# A nanobody against inosine 5-monophosphate dehydrogenase

The starting design is a nanobody (VHH) that sits against a sequence from Roseobacteraceae inosine 5-monophosphate dehydrogenase, possibly a single domain of the enzyme.

Target: MTTELRVRKIMTPDFVRLTRDVPIRRAVAQLVDQAASAAPVIDADDTLCGILTQKDCFGPVLEASYYQEWRGVVADFMTEGVVWVEAGQDVVGVAQTMMTSPHREFPVLENGKLVGLLSRAAVLAALSRAG

Starting nanobody: QVQLQESGGGLVQAGGSLRLSCAVSGSSVSSYQNGWYRQAPGKQREFVASINVGGNTLYRDSVKGRFTISRDNAKNTVYLQMNSLKPEDTAVYYCNAVNPYAPPKSEDYAYWGQGTQVTVSS

Predicted complex (target, then binder):
């Protein structure tokens, strides 16, 4: 029964997307306005290249508050080497990864394209209802 | 300590092929998500390809169908087979190893090689 539950069924297809060159001020505003904990970062052809979290944003926010000037772009603060999951992947397997991973959210790919964002909360909720 | 060393770069004519190697020492390559990135002069480093712990692959659209990432656990080496090379593929190519269980941006999260130059002449 749970082996039929796939990431695409519980991922969110509506998420903040950023590109490398977006000014960090604008990226912070987007995360805050959407109440998003993280945003995948893509290049011009939708290729996943990073992830920016609210935690990543505290440095530039504090510097801007102190110096009264925003500096930098998403690429300066994002995490490269993004850990992702496949839309067709089994949710039980992802949950096992989450038991030992510090990541709260994973970009979701399908055929090499960014199609969603999967949260730890969504995985836990889905498995608790199946169970 | 984990170290990565790229090799296999060089000068090649458009339409040609190269195979890059990334020898990993100090840990098993199978424990990591491995990737290839490239940086052309005056540009930011960009993603090329990766292979995760589970063996799923991801490619930049402009190289999909031309480049193939693979991993040989017995040789502790990651490869990038590059076919149908174009002048726009000219760059320094870097490999990396990402520990999916380490906190992002910690010193144990990602290890990078020194890079190998690929030059594609028209």
């Amino acid at each position: 029964m749970t082996t039929e539950l796939r990431v695409r069924k519980i991922m969110t297809p509506d998420f903040v997307r950023l590109t490398r060159d977006v000014p960090i001020r604008r990226a912070v505003a987007q995360l805050v306005d959407q109440a998003a904990s993280a945003a995948p970062v893509i290049d011009a052809d939708d290729t996943l290249c990073g992830i920016l979290t609210q935690k990543d944003c505290f440095g530039p926010v504090l510097e801007a508050s102190y110096y009264q000037e925003w500096r930098g772009v998403v690429a300066d603060f994002m995490t490269e080497g993004v850990v992702w999951v496949e839309a067709g992947q089994d949710v039980v397997g992802v949950a096992q990864t989450m038991m030992t991973s510090p990541h709260r959210e994973f970009p979701v790919l399908e055929n090499g394209k960014l199609v969603g964002l999967l949260s730890r909360a969504a995985v836990l909720a889905a498995l608790s209802r199946a169970g | 300590q984990v170290q990565l060393q790229e090799s296999g770069g060089g000068l090649v004519q458009a339409g040609g092929s190269l195979r890059l190697s990334c020898a990993v020492s100090g840990s098993s390559v199978s424990s990591y998500q491995n990737g290839w990135y490239r940086q052309a002069p005056g540009k930011q480093r960009e993603f090329v390809a990766s292979i995760n712990v589970g063996g799923n692959t991801l490619y930049r659209d402009s190289v999909k169908g031309r480049f193939t990432i693979s991993r040989d656990n017995a040789k502790n080496t990651v490869y990038l087979q590059m076919n149908s090379l174009k002048p726009e593929d000219t760059a320094v190519y870097y490999c990396n190893a990402v520990n999916p269980y380490a906190p992002p941006k910690s010193e144990d999260y990602a290890y990078w090689g020194q890079g190998t130059q690929v030059t594609v002449s028209s």

All structures and binding effects here are computed by a model, not measured. Numbering is sequential along each chain, without an antibody scheme.

The binder's CDR1 and CDR2 gather around target Trp84, while CDR3 covers the target's Thr79–Val83 loop and reaches Thr100–His103. Binder Lys105 forms a salt bridge with target Asp56, and the framework adds charged contacts. Each step modifies the incumbent, the best design so far.

## 1. Ser50→Gln, Asn52→Phe, Pro103→Leu and Pro104→Leu

With these four binder substitutions, predicted affinity decreases sharply, and the model cannot place the nanobody reliably. In the incumbent, CDR2's Ser50 and Asn52 rest against target Trp84, and CDR3's Pro104 meets target Thr79 and His103. Crowding the tryptophan or loosening a proline-rich loop could each be responsible.

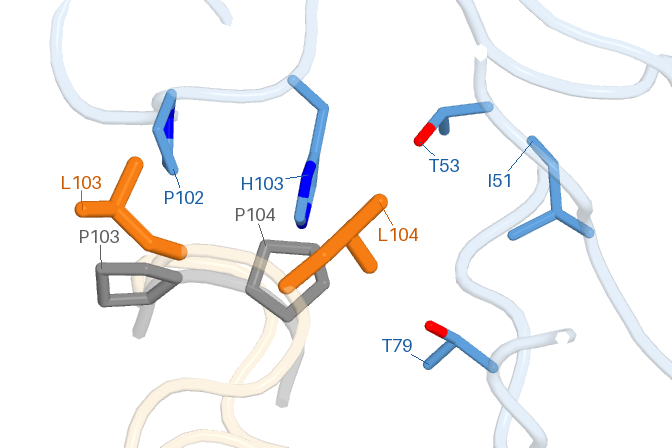
Binder Pro103→Leu and Pro104→Leu near target Thr79, Pro102 and His103, with old side chains gray, new ones orange and target residues blue. Only one of the repeated predictions is pictured each time, with dashes for its possible hydrogen bonds; a bond that most other predictions lack is treated as absent in the text.

## 2. Tyr109→Lys

Tyr109→Lys in CDR3 scores far below the incumbent. The tyrosine lies against target Thr79 and His103 and hydrogen-bonds to the backbone of target Gly81. Lysine offers only a hydrogen bond to His103, apparently a poor exchange for a ring that both covers and anchors this loop.

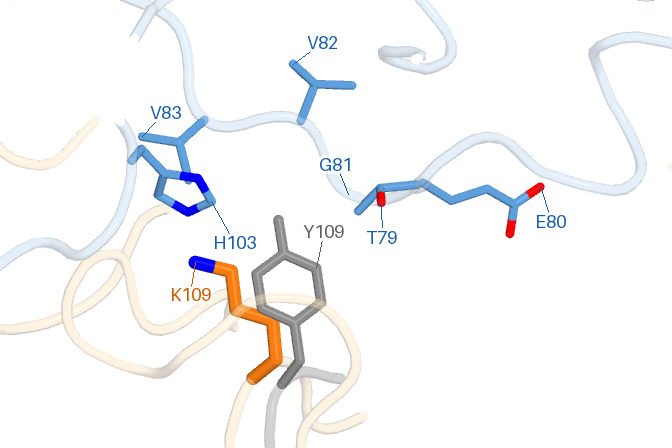
Binder Tyr109→Lys beside target Thr79, Gly81 and His103.

## 3. Asn52→Leu, Asn56→Ala, Leu58→Glu and Tyr101→Ser

This combination scores below the incumbent. Binder Leu52 still meets target Trp84, but Ala56 and Ser101 only graze the target. Binder Glu58 keeps leucine's neighbours, target Trp84, Leu109 and Gly112, bringing charge to a largely nonpolar patch. That may cost something, though no substitution is isolated.

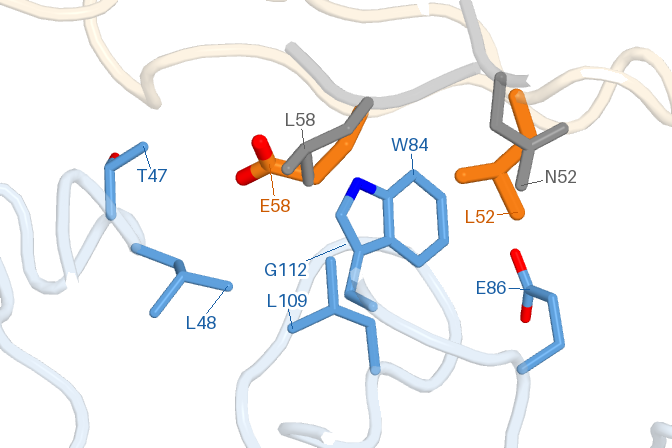
Binder Leu58→Glu and Asn52→Leu around target Trp84, Leu109 and Gly112.

## 4. Val98→Ile

Val98→Ile leaves predicted affinity about the same and is not kept. Either CDR3 side chain rests on target Gly81, and the extra carbon finds no new partner.

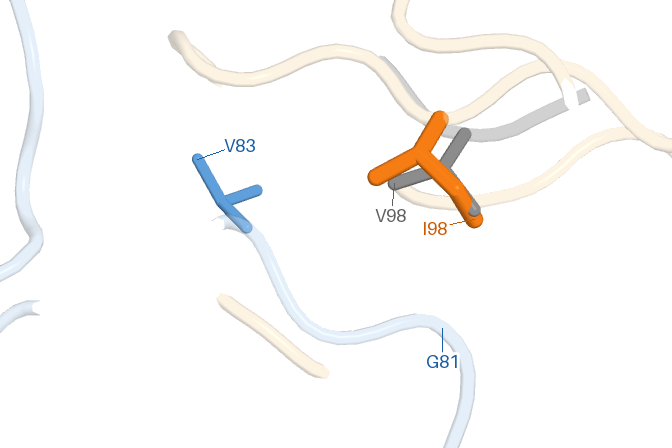
Binder Val98→Ile next to target Gly81 and Val83.

## 5. Tyr101→Ala

Tyr101→Ala scores level with the incumbent, which stays. Alanine gives up most of the ring's contact with target Thr100 and Ser101, while binder Gln33 and Ser50 gain hydrogen bonds to target Trp84. The ring seems dispensable.

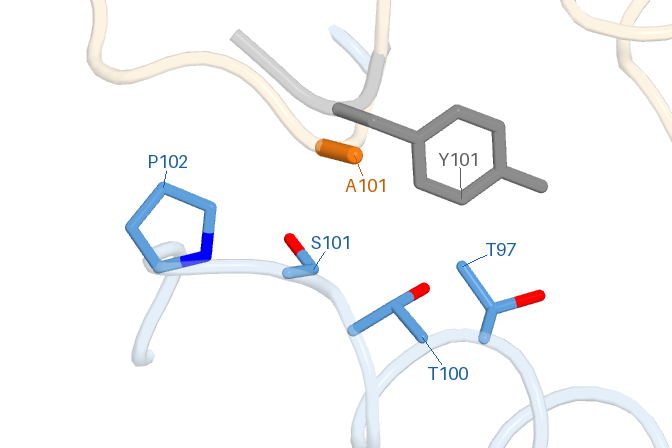
Binder Tyr101→Ala near target Thr100, Ser101 and Pro102.

## 6. Asn56→Ser

Predicted affinity holds steady with Asn56→Ser in CDR2. Serine keeps the contact with target Glu86 and also touches target Trp84, but this swap of small polar residues does not displace the incumbent.

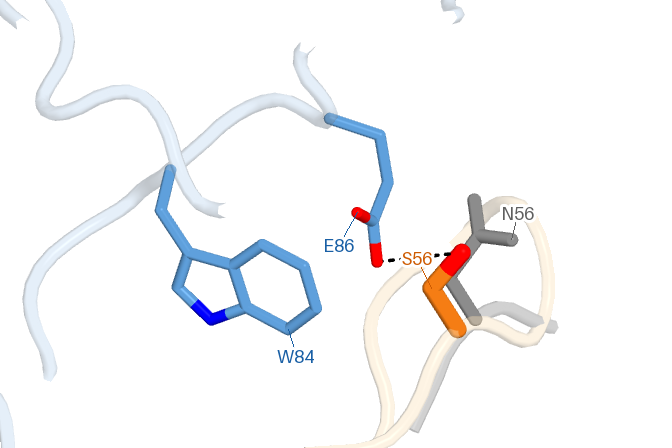
Binder Asn56→Ser beside target Trp84 and Glu86.

## 7. Pro104→Gln

Pro104→Gln makes no appreciable difference to predicted affinity. Glutamine meets the same target residues, Thr79 and His103, suggesting that CDR3 does not depend on proline's rigidity here.

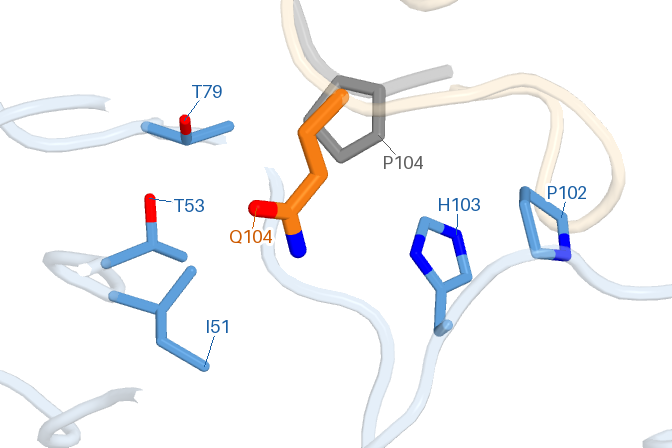
Binder Pro104→Gln near target Thr79 and His103.

## 8. Tyr101→Leu

With Tyr101→Leu, the design again ties with the incumbent. Leucine touches target Thr100 but not target Ser101, which also loses its hydrogen bond to the backbone of binder Pro100. Position 101 appears tolerant of both size and shape.

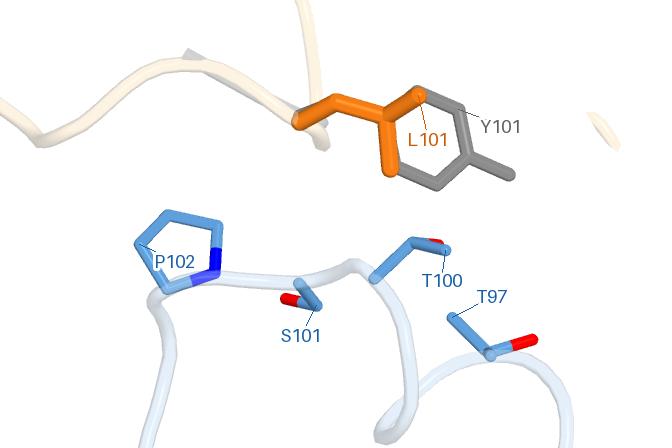
Binder Tyr101→Leu near target Thr100 and Ser101.

## 9. Pro100→Tyr

Pro100→Tyr decreases predicted affinity. Tyrosine retains target Val83 and reaches target Thr97, but the backbone hydrogen bond to target His103 disappears, and binder Gln33 and Ser50 no longer press against target Trp84. The bulky ring may disturb how the loops sit together.

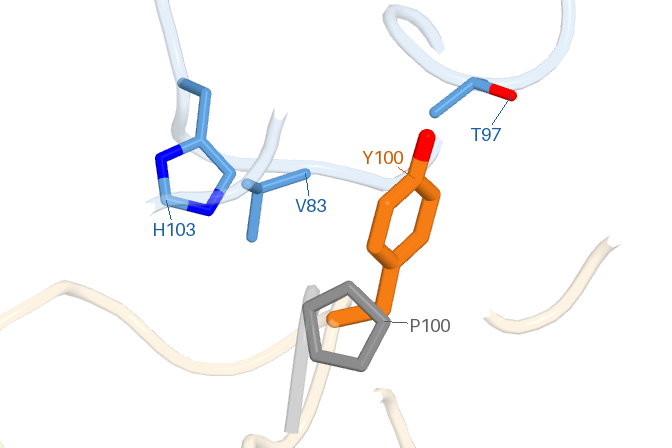
Binder Pro100→Tyr among target Val83, Thr97 and His103.

## 10. Asn52→Ile

Asn52→Ile scores below the incumbent. Both side chains contact target Trp84, while binder Pro100 loses its backbone hydrogen bond to target Ser101. Losing the polar amide may matter, as it might have in step 3, but the local contacts do not explain the drop.

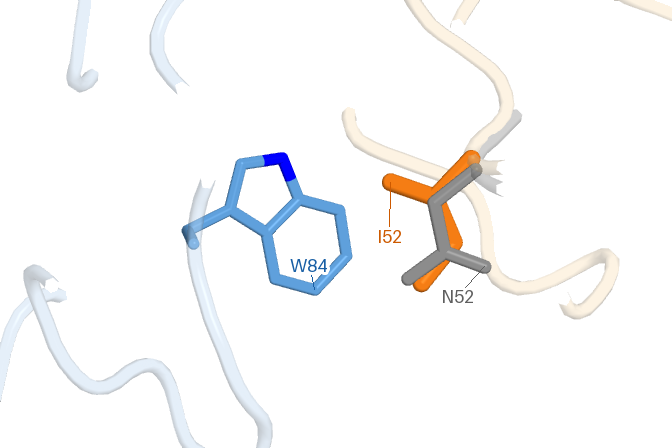
Binder Asn52→Ile against target Trp84.

## 11. Asn56→Val

Predicted affinity decreases with Asn56→Val. Valine touches target Trp84 and Glu86, just as serine did without penalty. A branched, nonpolar side chain may be less suited to the neighbouring carboxylate or to the shape of CDR2.

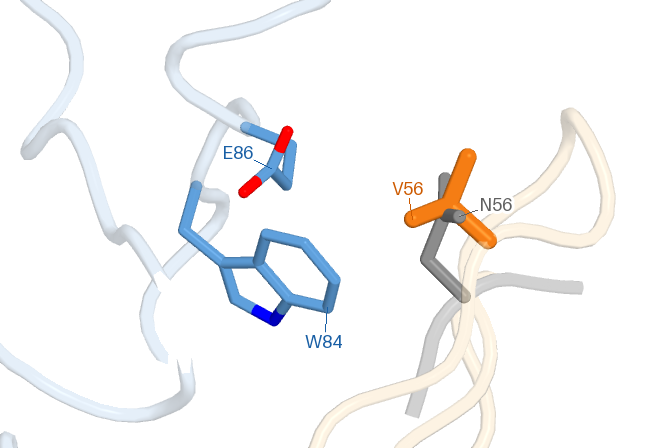
Binder Asn56→Val beside target Trp84 and Glu86.

## 12. Ser28→Pro, Asn56→Ser, Val98→Ile and Tyr101→Ser

Together these substitutions score about even with the incumbent, and none is kept. Binder position 28, in CDR1, makes no stable target contact before or after. Binder Ser56 shifts from target Glu86 to Trp84, Ile98 stays on target Gly81, and binder Ser101 only brushes target Thr100–Pro102.

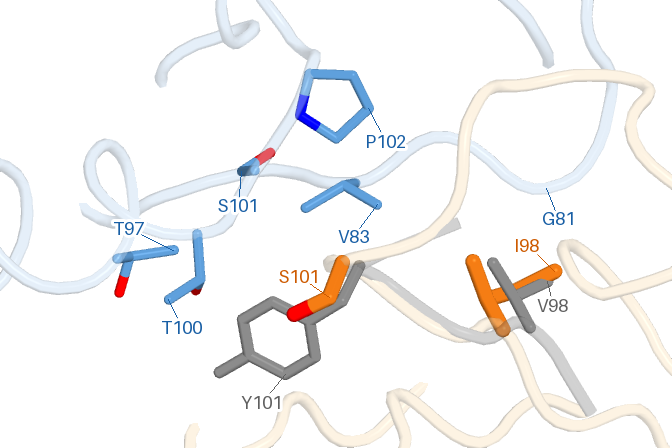
Binder Tyr101→Ser and Val98→Ile near target Gly81, Val83 and Thr100–Pro102.

## 13. Ser50→Ala

Ser50→Ala increases predicted affinity and becomes the incumbent. Both residues lie against target Trp84, so the contacts alone do not explain the gain. A methyl group may suit the indole better than a hydroxyl that makes no hydrogen bond to it.

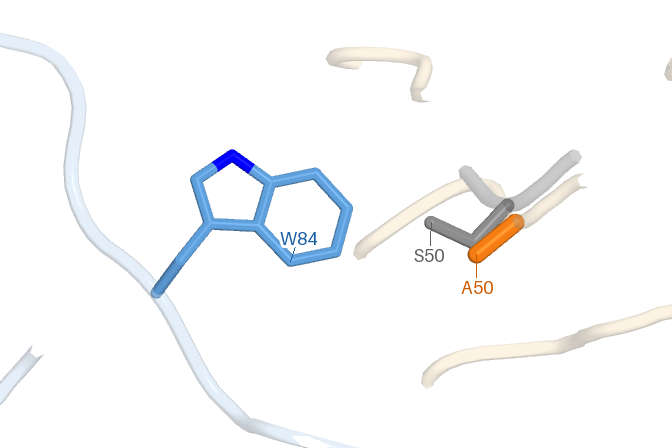
Binder Ser50→Ala against target Trp84.

## 14. Ala50→Ser, Tyr101→Ser, Pro104→Tyr and Ala110→Leu

This set scores above the Ala50 incumbent and is carried forward whole. Binder Tyr104 keeps target Thr79 and His103 and extends to Ile51 and Thr53, covering strand surface that proline did not reach. Binder Ser101 hydrogen-bonds to the side chain and backbone of target Thr100, while Leu110 just reaches target Glu80.

The restored binder Ser50 now hydrogen-bonds to target Trp84, and binder Gln33 and Asn52 gain bonds to that residue's backbone. Framework bonds to target Arg20, Asp43 and Gly81 are lost. The broader reach of Tyr104 is a plausible contributor, but the credit belongs to the set.

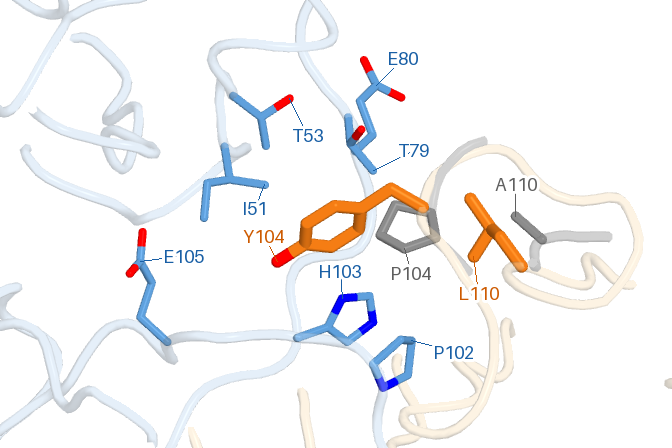
Binder Pro104→Tyr and Ala110→Leu near target Ile51, Thr53, Thr79, Glu80 and His103.

## 15. Gln33→Leu, Ser50→Phe, Ser101→Phe and Tyr109→Val

These substitutions score far below the incumbent, with no dependable binding arrangement predicted. All four remove hydrogen-bonding side chains: binder Gln33 bonded to the backbone of target Val82 and Trp84, Ser50 to Trp84, Ser101 to Thr100, and Tyr109 to Gly81. Nonpolar replacements cannot make those bonds, though their separate costs are unknown.

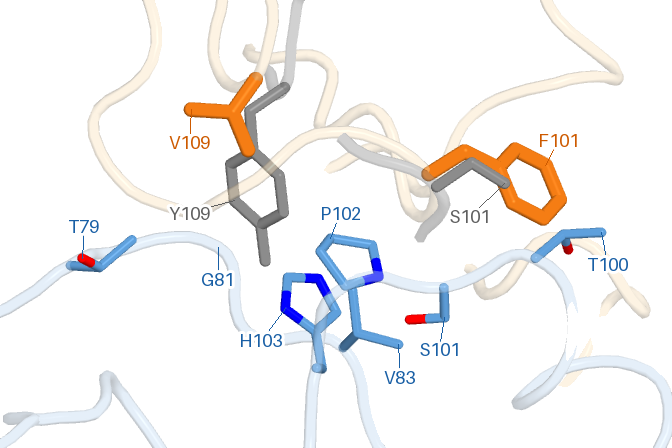
Binder Tyr109→Val and Ser101→Phe near target Thr79, Gly81, Thr100 and His103.

## 16. Val98→Ile

On this incumbent, Val98→Ile increases predicted affinity and is kept. Valine touches target Gly81 and Val83. Isoleucine adds target Val82, and binder Leu110 settles against target Glu80. The same substitution was neutral in step 4, so the extra carbon seems useful only with the remodelled CDR3.

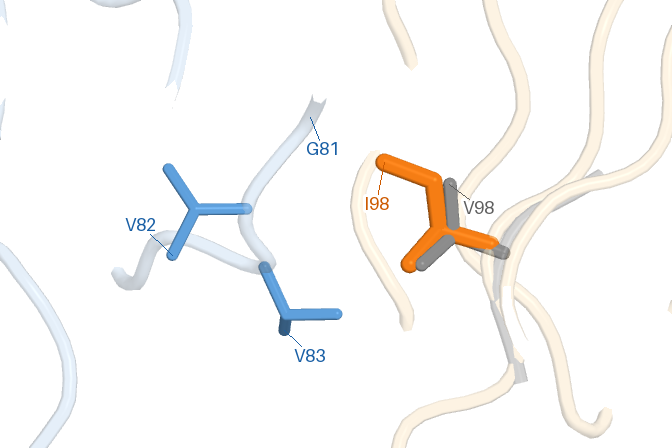
Binder Val98→Ile over target Gly81, Val82 and Val83.

## 17. Leu58→Lys

Leu58→Lys leaves predicted affinity essentially unchanged, so leucine stays. Lysine meets the same target Trp84, Leu109 and Gly112, probably through its hydrocarbon stem. Charge as such is therefore tolerated at this position in the model.

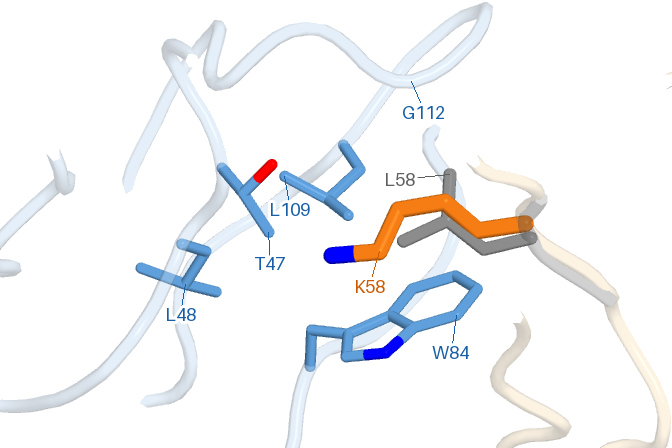
Binder Leu58→Lys beside target Trp84, Leu109 and Gly112.

## What the predictions favor

The best design comes from step 16. It carries Val98→Ile, Tyr101→Ser, Pro104→Tyr and Ala110→Leu, scores far above the start, and has a confidently modelled interface.

Final nanobody: QVQLQESGGGLVQAGGSLRLSCAVSGSSVSSYQNGWYRQAPGKQREFVASINVGGNTLYRDSVKGRFTISRDNAKNTVYLQMNSLKPEDTAVYYCNAINPSAPYKSEDYLYWGQGTQVTVSS

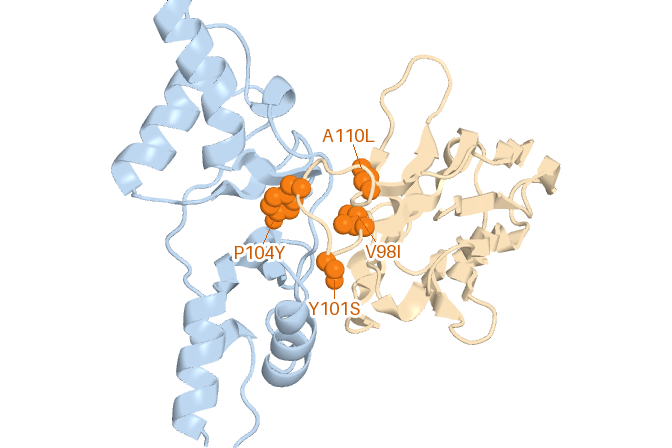
The final complex, with the target pale blue, the binder pale orange and side chains that differ from the start as orange spheres.

The predictions favor a binder that follows the target's Thr79–Trp84 stretch, combining close nonpolar contact with hydrogen bonds to its backbone. Binder Tyr109 anchors target Gly81, and Ile98 covers Gly81–Val83 in the final CDR3. Around target Trp84, the favored binder residues are Gln33, a small Ala or Ser at 50, Asn52, and a small polar Asn or Ser at 56. Position 58 accepts Leu or Lys.

Elsewhere in CDR3, the favored arrangement keeps Pro100 against target Val83 and Lys105 paired with target Asp56, although that lysine was never varied. Binder Tyr104 over target Ile51 and Thr53, Ser101 at target Thr100 and Leu110 at target Glu80 are supported as a group.

The predictions argue against Lys at binder position 109, Tyr at 100, Ile at 52 and Val at 56. They also disfavor combinations that put bulky residues beside target Trp84 while stripping out hydrogen bonds or CDR3 prolines.